Improving a Nanobody Step by Step Against a Polyketide Cyclase / Dehydrase and Lipid Transport Protein

The target is the polyketide cyclase / dehydrase and lipid transport protein from Occultella, possibly one domain of it.

Target sequence: MTTAIDTRVLIRTARDRVWDVLTDFSRAHEWMAEATDMRQDDATLAVGSVLRFRAQNSDRTSTVEALEPGRMIALASDGPGVHAVYTYTLTDVDGGTEVRLVADVGTSGPMRLLGPVIRGSIAKADGGQLVALARLLTTNDTPA

Starting binder, a nanobody, with residues counted straight along the chain: EVQLVESGGGLVQAGGSLRLSCVASGISLKGNITAWYRQPPGNERDWVATIYKTLKMYADSVKGRFTVSRDNAKNTLYLQMNSLEPEDTATYYCWDQKNFIWGQGTLVTVSS

In silico complex, binder last:
């Protein structure tokens, strides 16, 4: 596994609020550029929960690989010769919440020769997610 | 609409040839990692061939018989299949890594 994305953003919002938006997958289309119609198979979010969504007119899934409610969620996805894990971590900081996204990518079989190209493609597609999330939380949910 | 549409499958005798096409709409294949996979009846989807720029890679089972190519002007990925064997019977799918999208598949049946 090799890191394709390691980004951070400060969001001037309480950690519980950031977590609620991050894990409300019905809203994922508002900050995940490629994903639409995201839904959770299980009523309760847990390790092993499957998220189903559409990206680029194709049905896809992610599985919750690790979960610390309010603090961390890791989402795993598979493609042909490619395995990716997106880990979102929330930390209380002075002035709000720091959100970190680490996307790690593993390649297998013939895709091993193309690892850097695949990581570059992922970084280009998803590297702006946290900026979009921060905009959503500061534009639409500014508390009174 | 982003989609990949395969064509060119059919029934062919062993020793014969077919050319598969995969036409992309809504995206450009130029510069992308694009590939052919196949799913034999009752089995998992297996890698067949990949093209990235000038790099072409093949599964050992098809080396020397299959050639992958791409026409960027037509936004089309091709698979030329020669010296076909009954073991090549499968549904063939094209795939684009950048957009993480599969085609619908085209069935190839090789009779002895």
């Amino acid at each position: 596994m090799t890191t394709a994305i390691d980004t951070r953003v400060l969001i001037r919002t309480a950690r519980d609020r950031v977590w609620d938006v991050l894990t409300d997958f019905s809203r994922a289309h508002e900050w995940m550029a490629e994903a639409t119609d995201m839904r959770q198979d299980d009523a309760t979010l847990a390790v092993g929960s499957v998220l189903r969504f559409r990206a680029q007119n194709s049905d896809r899934t992610s599985t919750v690989e690790a979960l610390e409610p309010g603090r961390m969620i890791a989402l795993a996805s598979d493609g042909p010769g490619v395995h990716a894990v997106y880990t979102y971590t929330l930390t209380d900081v002075d002035g709000g919440t720091e959100v970190r996204l680490v996307a790690d990518v593993g390649t297998s079989g013939p895709m091993r020769l193309l690892g850097p190209v695949i990581r570059g493609s992922i970084a280009k597609a998803d590297g702006g997610q946290l900026v979009a999330l921060a905009r959503l939380l500061t534009t639409n949910d500014t508390p009174a | 609409e982003v989609q990949l549409v395969e064509s060119g499958g059919g029934l062919v005798q062993a020793g014969g040839s077919l050319r598969l096409s995969c036409v992309a709409s809504g995206i450009s294949l130029k510069g992308n990692i694009t590939a052919w996979y196949r799913q034999p009846p009752g089995n998992e989807r297996d890698w067949v061939a990949t093209i990235y720029k000038t790099l072409k890679m093949y599964a050992d089972s098809v080396k020397g018989r299959f050639t992958v190519s791409r026409d960027n002007a037509k936004n089309t990925l091709y698979l030329q299949m020669n010296s076909l064997e009954p073991e090549d019977t499968a549904t063939y799918y094209c795939w684009d890594q950048k957009n993480f999208i599969w085609g619908q598949g085209t069935l190839v049946t090789v009779s002895s």

Every structure and every effect on binding described here was computed by a predictive model, and none was measured in a laboratory.

1. Phe100Leu. The binder with this replacement was predicted to be a weaker hit than the starting design, which stayed the best design so far. Residue 100 lies in the binder's third CDR loop. There, Phe100 packed against Arg60 and Gly79 of the target, while Leu100 kept only the contact with Arg60. Leucine is smaller than phenylalanine and has no aromatic ring, so it probably covered less of this patch.

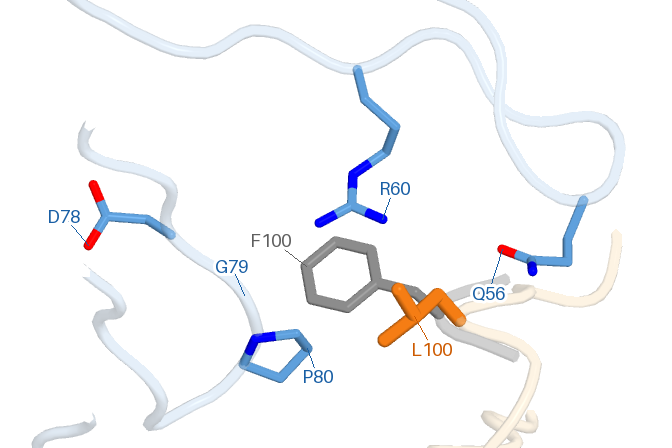
Phe100Leu, with the old side chain in gray, the new one in orange and target residues, including Arg60 and Gly79, in blue. The close-ups each come from a single predicted structure, whose polar contacts are dashed; the text goes by what most predictions agree on, which may be fewer bonds.

2. Tyr52Lys + Leu55Thr. With both replacements made, the binder was predicted to bind the target much worse, and neither was kept. Both positions are in the second CDR loop. Tyr52 had rested on Leu114 and Val117, two greasy residues of a target helix, and Leu55 had made a light contact with Leu114. For the variant, the model found no placement it could trust, so there are no new contacts to compare. A likely reason is that a charged lysine and a polar threonine suit such a greasy surface poorly, but the pair does not show which replacement did more harm.

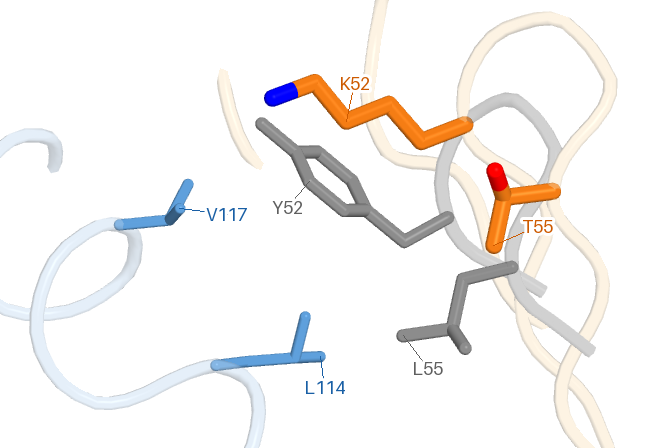
Tyr52Lys + Leu55Thr, shown beside Leu114 and Val117 of the target.

3. Tyr52Glu + Phe100Trp. In this variant the binder's hold on the target was predicted to be much weaker, so the best design so far did not change. Tyr52 again gave up its place on Leu114 and Val117, this time to a negatively charged side chain, while Phe100 on the third loop gave way to a larger aromatic one. No reliable pose came out for either new residue. Glutamate's charge beside two greasy residues is a plausible cause. Tryptophan at 100 was not tested alone, so its share is unknown.

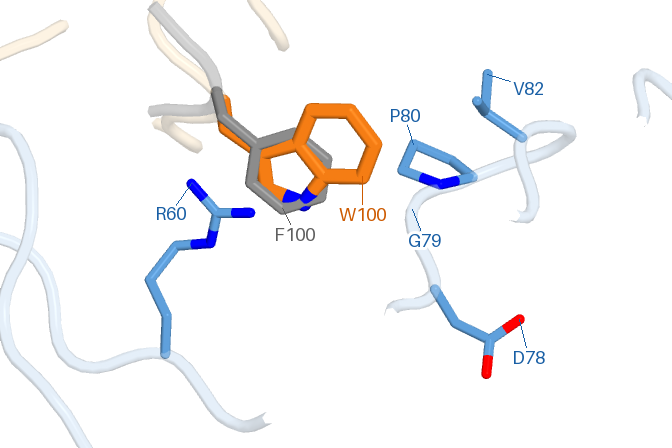
The Phe100Trp part of the double replacement, with Arg60, Gly79 and Pro80 among the target residues drawn.

4. Trp95Leu. Applied to the best design so far, this replacement was predicted to disfavor binding, and it was dropped. Trp95, in the third CDR loop, packed on Pro80 of the target, and Leu95 still did. Nearby, the binder's Gln97 exchanged its contact with Ile118 for one with Met111 and formed a hydrogen bond to the backbone of Pro80, which Phe100 now touched as well. These gains did not rescue the prediction. Perhaps leucine, smaller and not aromatic, simply offered the proline less surface.

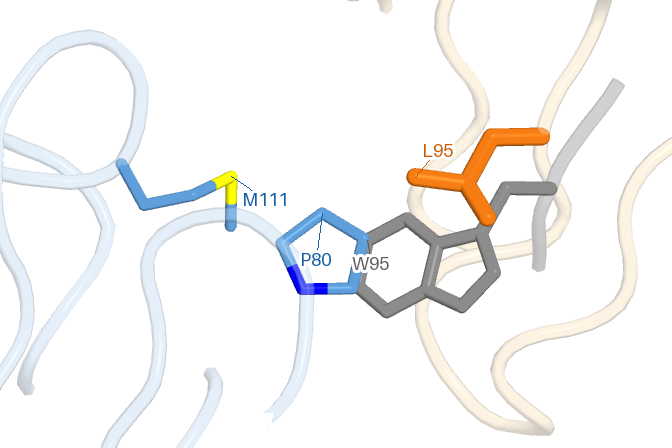
Trp95Leu, shown with Pro80 and Met111 of the target.

5. Lys98Met. This replacement probably left the binder holding the target more tightly, according to the model, and the variant became the best design so far. Lys98, in the third loop, had only brushed Ser121 of the target. Met98 touched both Ser121 and Val117, though still lightly, and the neighboring Gln97 gained a contact with Met111. The likely benefit is that methionine carries no charge and is at ease next to a greasy valine, where lysine is not.

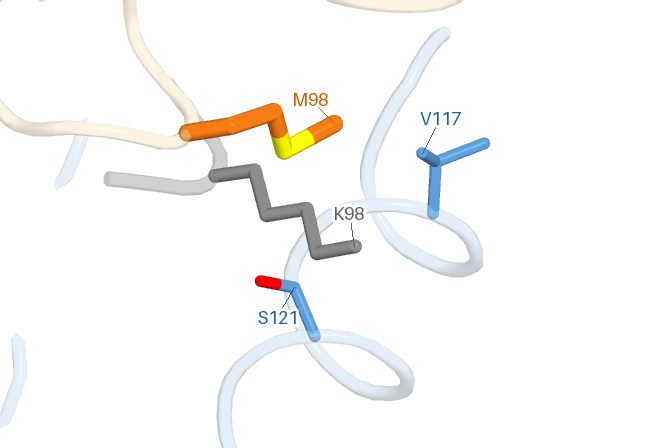
Lys98Met, shown with Val117 and Ser121 of the target.

6. Asn99Leu. The predicted binding outlook was strongly negative, and the design with Met98 remained the best so far. Asn99 sits next to Met98 in the third loop and made a slight contact with Gln56, a polar residue in a target loop. With leucine there, the model no longer gave a trustworthy pose. One possible reason is that leucine cannot offer the polar group that asparagine presents to glutamine, although so light a contact hardly accounts for so large a drop.

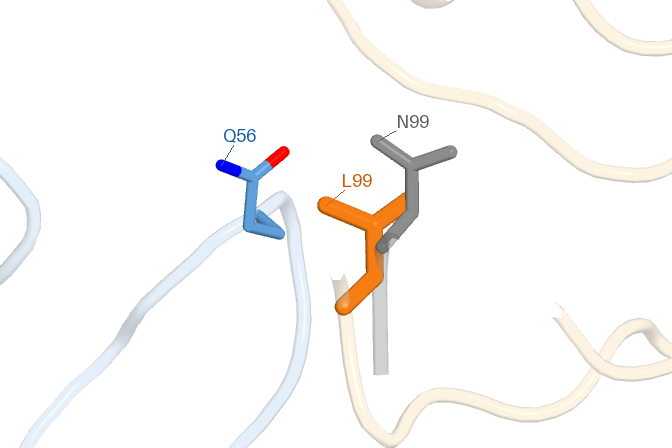
Asn99Leu, shown beside Gln56 of the target.

7. Phe100Glu. The binder with this replacement was predicted to be a much weaker hit than the best design so far, and it was set aside. In that design, Phe100 packed on Arg60 and Gly79 of the target, and its backbone formed a hydrogen bond to Ser58. With glutamate, no dependable pose was found, even though the positively charged Arg60 lay close to the old side chain. The nearby opposite charge apparently did not make up for the lost aromatic bulk.

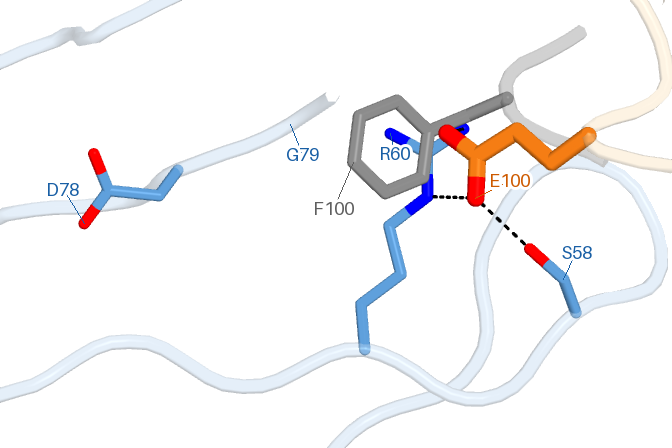
Phe100Glu, with Ser58, Arg60 and Gly79 among the target residues drawn.

8. Ile33Trp + Met98His. With this pair in place, the binder was predicted to bind the target much worse, so both were rejected. Ile33, in the first CDR loop, was surrounded by greasy target residues: Met111, Leu114, Val117 and Ile118. Met98 touched Val117 and Ser121 lightly. Neither new side chain was placed with confidence. Tryptophan may be too bulky for the space isoleucine had filled, but histidine changed at the same time and the two effects cannot be separated.

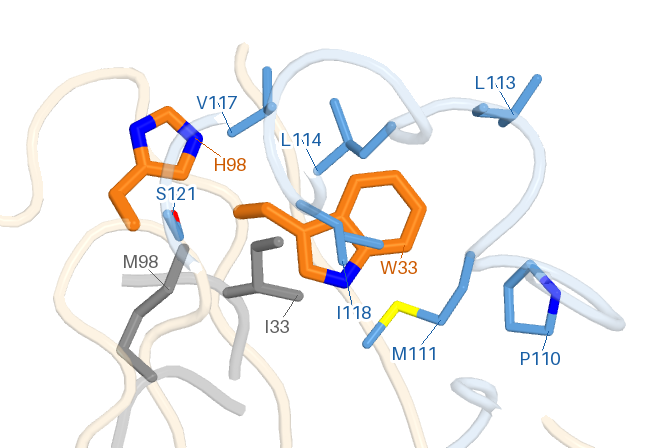
Ile33Trp + Met98His, with Met111, Leu114, Val117, Ile118 and Ser121 among the target residues drawn.

9. Tyr52Leu. In this variant the binder's hold on the target was predicted to be weaker, and tyrosine was retained. Here position 52 was changed alone. Tyr52 had packed on Leu114 and Val117, whereas Leu52 reached only Val117. Leucine is greasy enough for this surface, so the shortfall probably comes from its smaller size and missing ring.

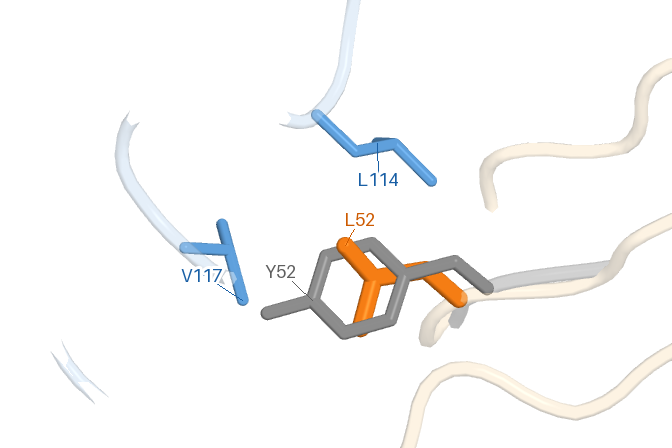
Tyr52Leu, shown with Leu114 and Val117 of the target.

10. Ile33Leu. Applied to the best design so far, this replacement was predicted to favor binding, and it was carried forward. At the position itself contacts were lost: Leu33 kept Leu114 and Val117 but let go of Met111 and Ile118. The whole pose shifted, however. Trp95 and Phe100 now packed on Gln56 of the target, and Gln97 formed a hydrogen bond to Ser121. In exchange, Gln97 left Met111, and Phe100 lost Arg60 and its backbone hydrogen bond to Ser58. Leucine and isoleucine are equally greasy and equal in size, so the gain more likely came from this rearrangement than from residue 33 alone.

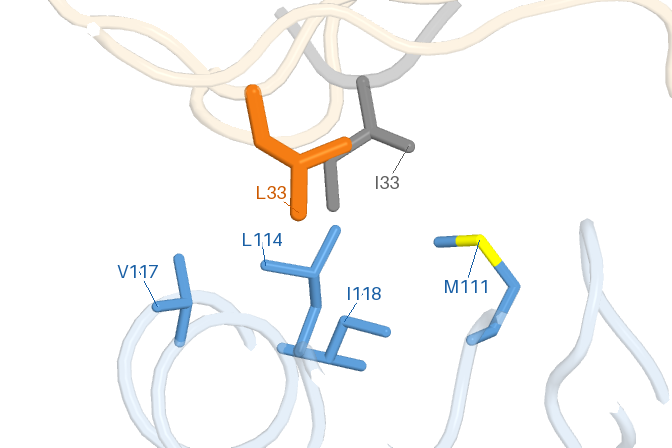
Ile33Leu, shown with Met111, Leu114, Val117 and Ile118 of the target.

11. Ile101His. This replacement probably left the binder holding the target far less tightly, by the model's estimate, and it was not kept. Ile101, near the end of the third loop, only grazed Gln56 and Asn57 of the target. With histidine, the model settled on no reliable pose. Since both target neighbors are polar, a polar histidine might have seemed acceptable there, and the contacts do not explain the size of the loss.

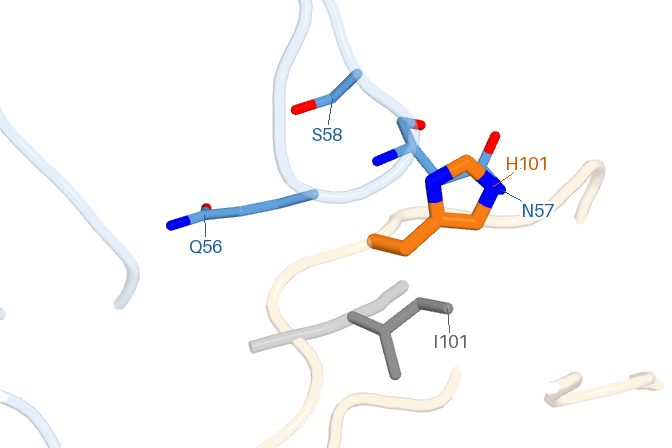
Ile101His, with the variant laid onto the earlier design's pose and Gln56, Asn57 and Ser58 of the target drawn.

12. Leu55Phe + Phe100Arg. The predicted binding outlook was strongly negative, and the best design so far stood. Phe55 packed more firmly on Leu114 than Leu55 had. Since the shift in pose, Phe100 had packed on Gln56, Ser121, Ile122 and Ala125 of the target. Arg100 kept Gln56 and Ala125, lost the other two and formed a salt bridge with Asp126. The new charge pairing evidently did not compensate, perhaps because arginine is a poor substitute for an aromatic ring beside Ile122. With two replacements made together, that remains a guess.

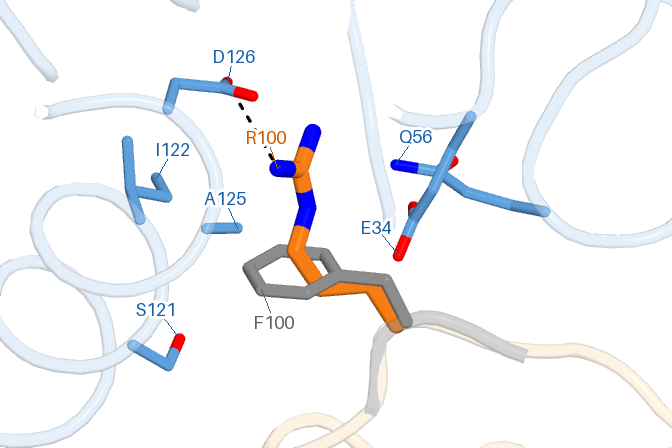
The Phe100Arg part of the double replacement, with Gln56, Ser121, Ile122, Ala125 and Asp126 among the target residues drawn.

13. Leu33Lys + Leu55Trp. The binder with this pair was predicted to be a much weaker hit than the best design so far, and both leucines were restored. The binder took up a different pose. Lys33 left Leu114 and Val117, packed on the target's His29 and made hydrogen bonds to the backbone of His29, Met32, Ala33 and Ala35. Trp55 packed on Thr36 instead of touching Leu114. A charged lysine is unlikely to be comfortable between Leu114 and Val117, which may have helped to dislodge the binder, though tryptophan could also have contributed.

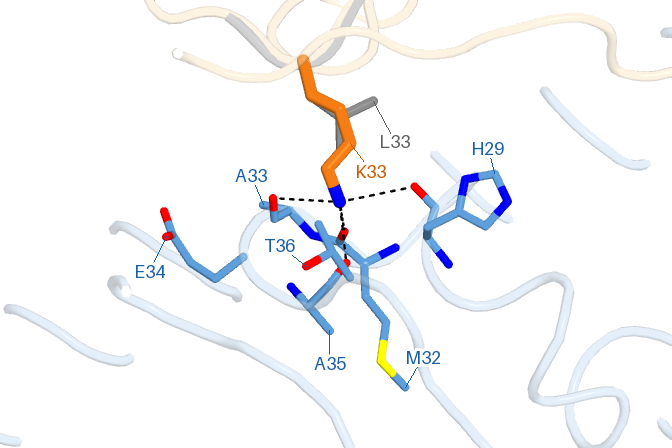
The Leu33Lys part of the double replacement, with the old binder laid onto the new pose and His29, Met32, Ala33 and Ala35 among the target residues drawn.

14. Thr34Leu + Ile101His. With both replacements made, the binder was predicted to bind the target better, and the pair was carried into the best design so far. His101 packed on the target's Asn57, where Ile101 had made only a glancing contact. Residue 34, in the first loop, had no steady contact with the target either before or after. Yet step 11 tried histidine alone on the same design and the prediction fell sharply, so the leucine appears to matter when histidine is present. The contacts do not show how, and Thr34Leu was never tried by itself.

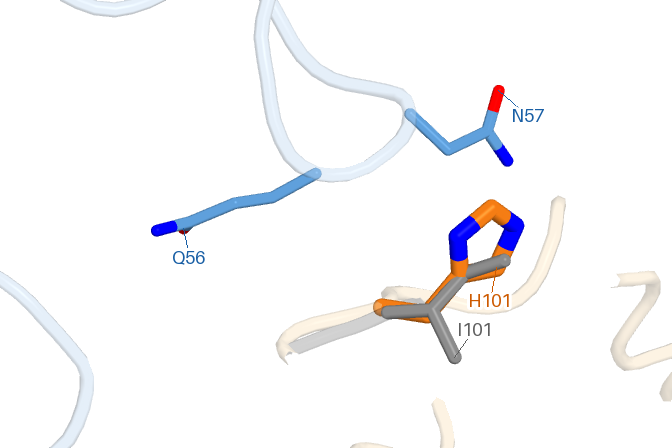
The Ile101His part of the double replacement, shown with Gln56 and Asn57 of the target.

15. Phe100Asp. In this variant the binder's hold on the target was predicted to be much weaker, and phenylalanine stayed. Phe100 had packed on Gln56, Ser121, Ile122 and Ala125. Asp100 made no steady contact with the target, and the binder moved to a different pose. Aspartate is small and charged, so it probably could not replace the ring against Ile122 and Ala125.

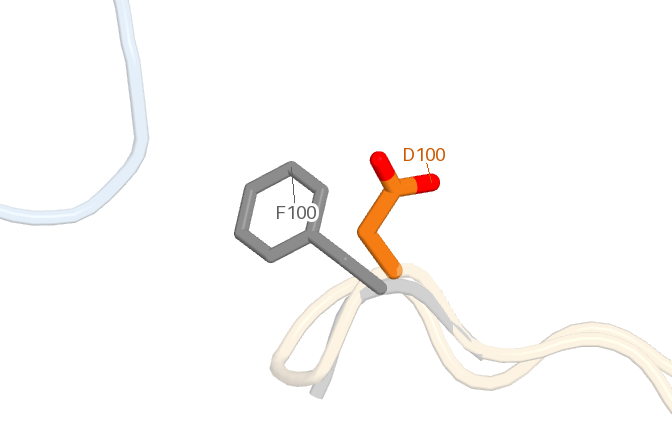
Phe100Asp, with the old binder laid onto the new pose and no target residue close enough to be drawn.

16. His101Ser. Applied to the best design so far, this replacement was predicted to disfavor binding strongly, and histidine was kept. Ser101 gained a hydrogen bond to the target's Gln56 but lost the packing on Asn57. Other contacts went too: Tyr52 came away from Leu114, and both Trp95 and Phe100 came away from Gln56. Serine is much smaller than histidine, and one new hydrogen bond probably could not repay the lost packing.

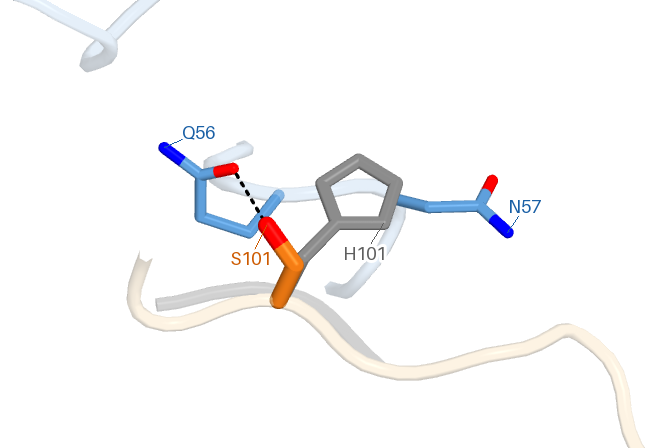
His101Ser, shown with Gln56 and Asn57 of the target.

17. Trp95Tyr. This replacement probably left the binder holding the target far less tightly, the model suggested, and it was discarded. Tyr95 still packed on Pro80 but lost Gln56. Farther away, Leu33 lost Val117, and Trp47 and Thr50 lost Met111, while Gln97 gained Met111. Tyrosine is aromatic but smaller than tryptophan, so its reduced surface may be part of the reason.

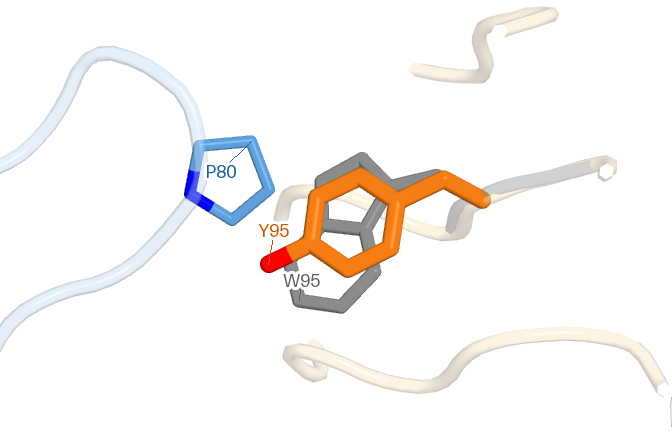
Trp95Tyr, with the old binder laid onto the new pose and Pro80 of the target drawn.

The best design overall was the one reached in step 14. It carries Ile33Leu, Thr34Leu, Lys98Met and Ile101His, and was predicted to bind far better than the starting design.

Final binder sequence: EVQLVESGGGLVQAGGSLRLSCVASGISLKGNLLAWYRQPPGNERDWVATIYKTLKMYADSVKGRFTVSRDNAKNTLYLQMNSLEPEDTATYYCWDQMNFHWGQGTLVTVSS

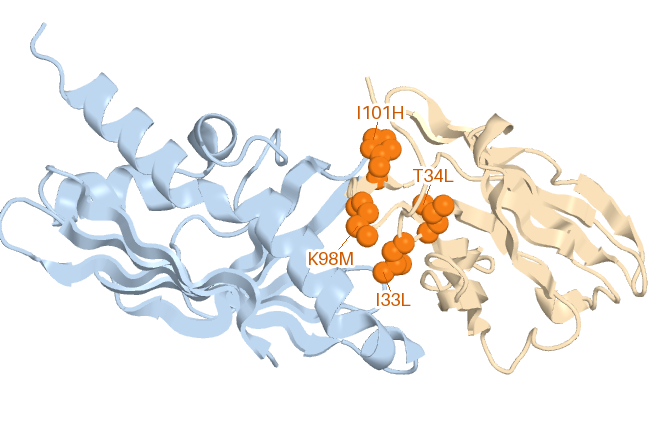
The whole final complex, with the target in pale blue, the binder in pale orange and the side chains that differ from the start as orange spheres.

What does this target want from a binder? The predictions favor greasy and aromatic side chains over its helix residues Met111, Leu114, Val117 and Ile118. At position 33 they favor leucine, slightly different in shape from isoleucine; lysine and tryptophan each appeared in pairs that fared much worse. At 52 they favor tyrosine: leucine alone was weaker, and the pairs containing lysine or glutamate were far weaker. Leu55 touches Leu114 in the final design, but it was only ever changed together with other residues, so its own value is unsettled.

In the third loop, the predictions favor tryptophan at 95, against Pro80 and Gln56, since both leucine and tyrosine lost ground. They favor phenylalanine at 100: leucine, glutamate and aspartate all failed alone, while arginine and tryptophan failed only in pairs. Methionine was better than lysine at 98, and asparagine better than leucine at 99. Histidine at 101 looked good only alongside leucine at 34, so those two are best kept together.

Tyr37, Trp47, Met57 and Trp102 also touch the target in the final design, but were never replaced, so their importance is untested. What the predictions most clearly advise against is a charged side chain at position 100, even where an oppositely charged target residue lies nearby, and trading packing for a single new hydrogen bond, as serine did at 101.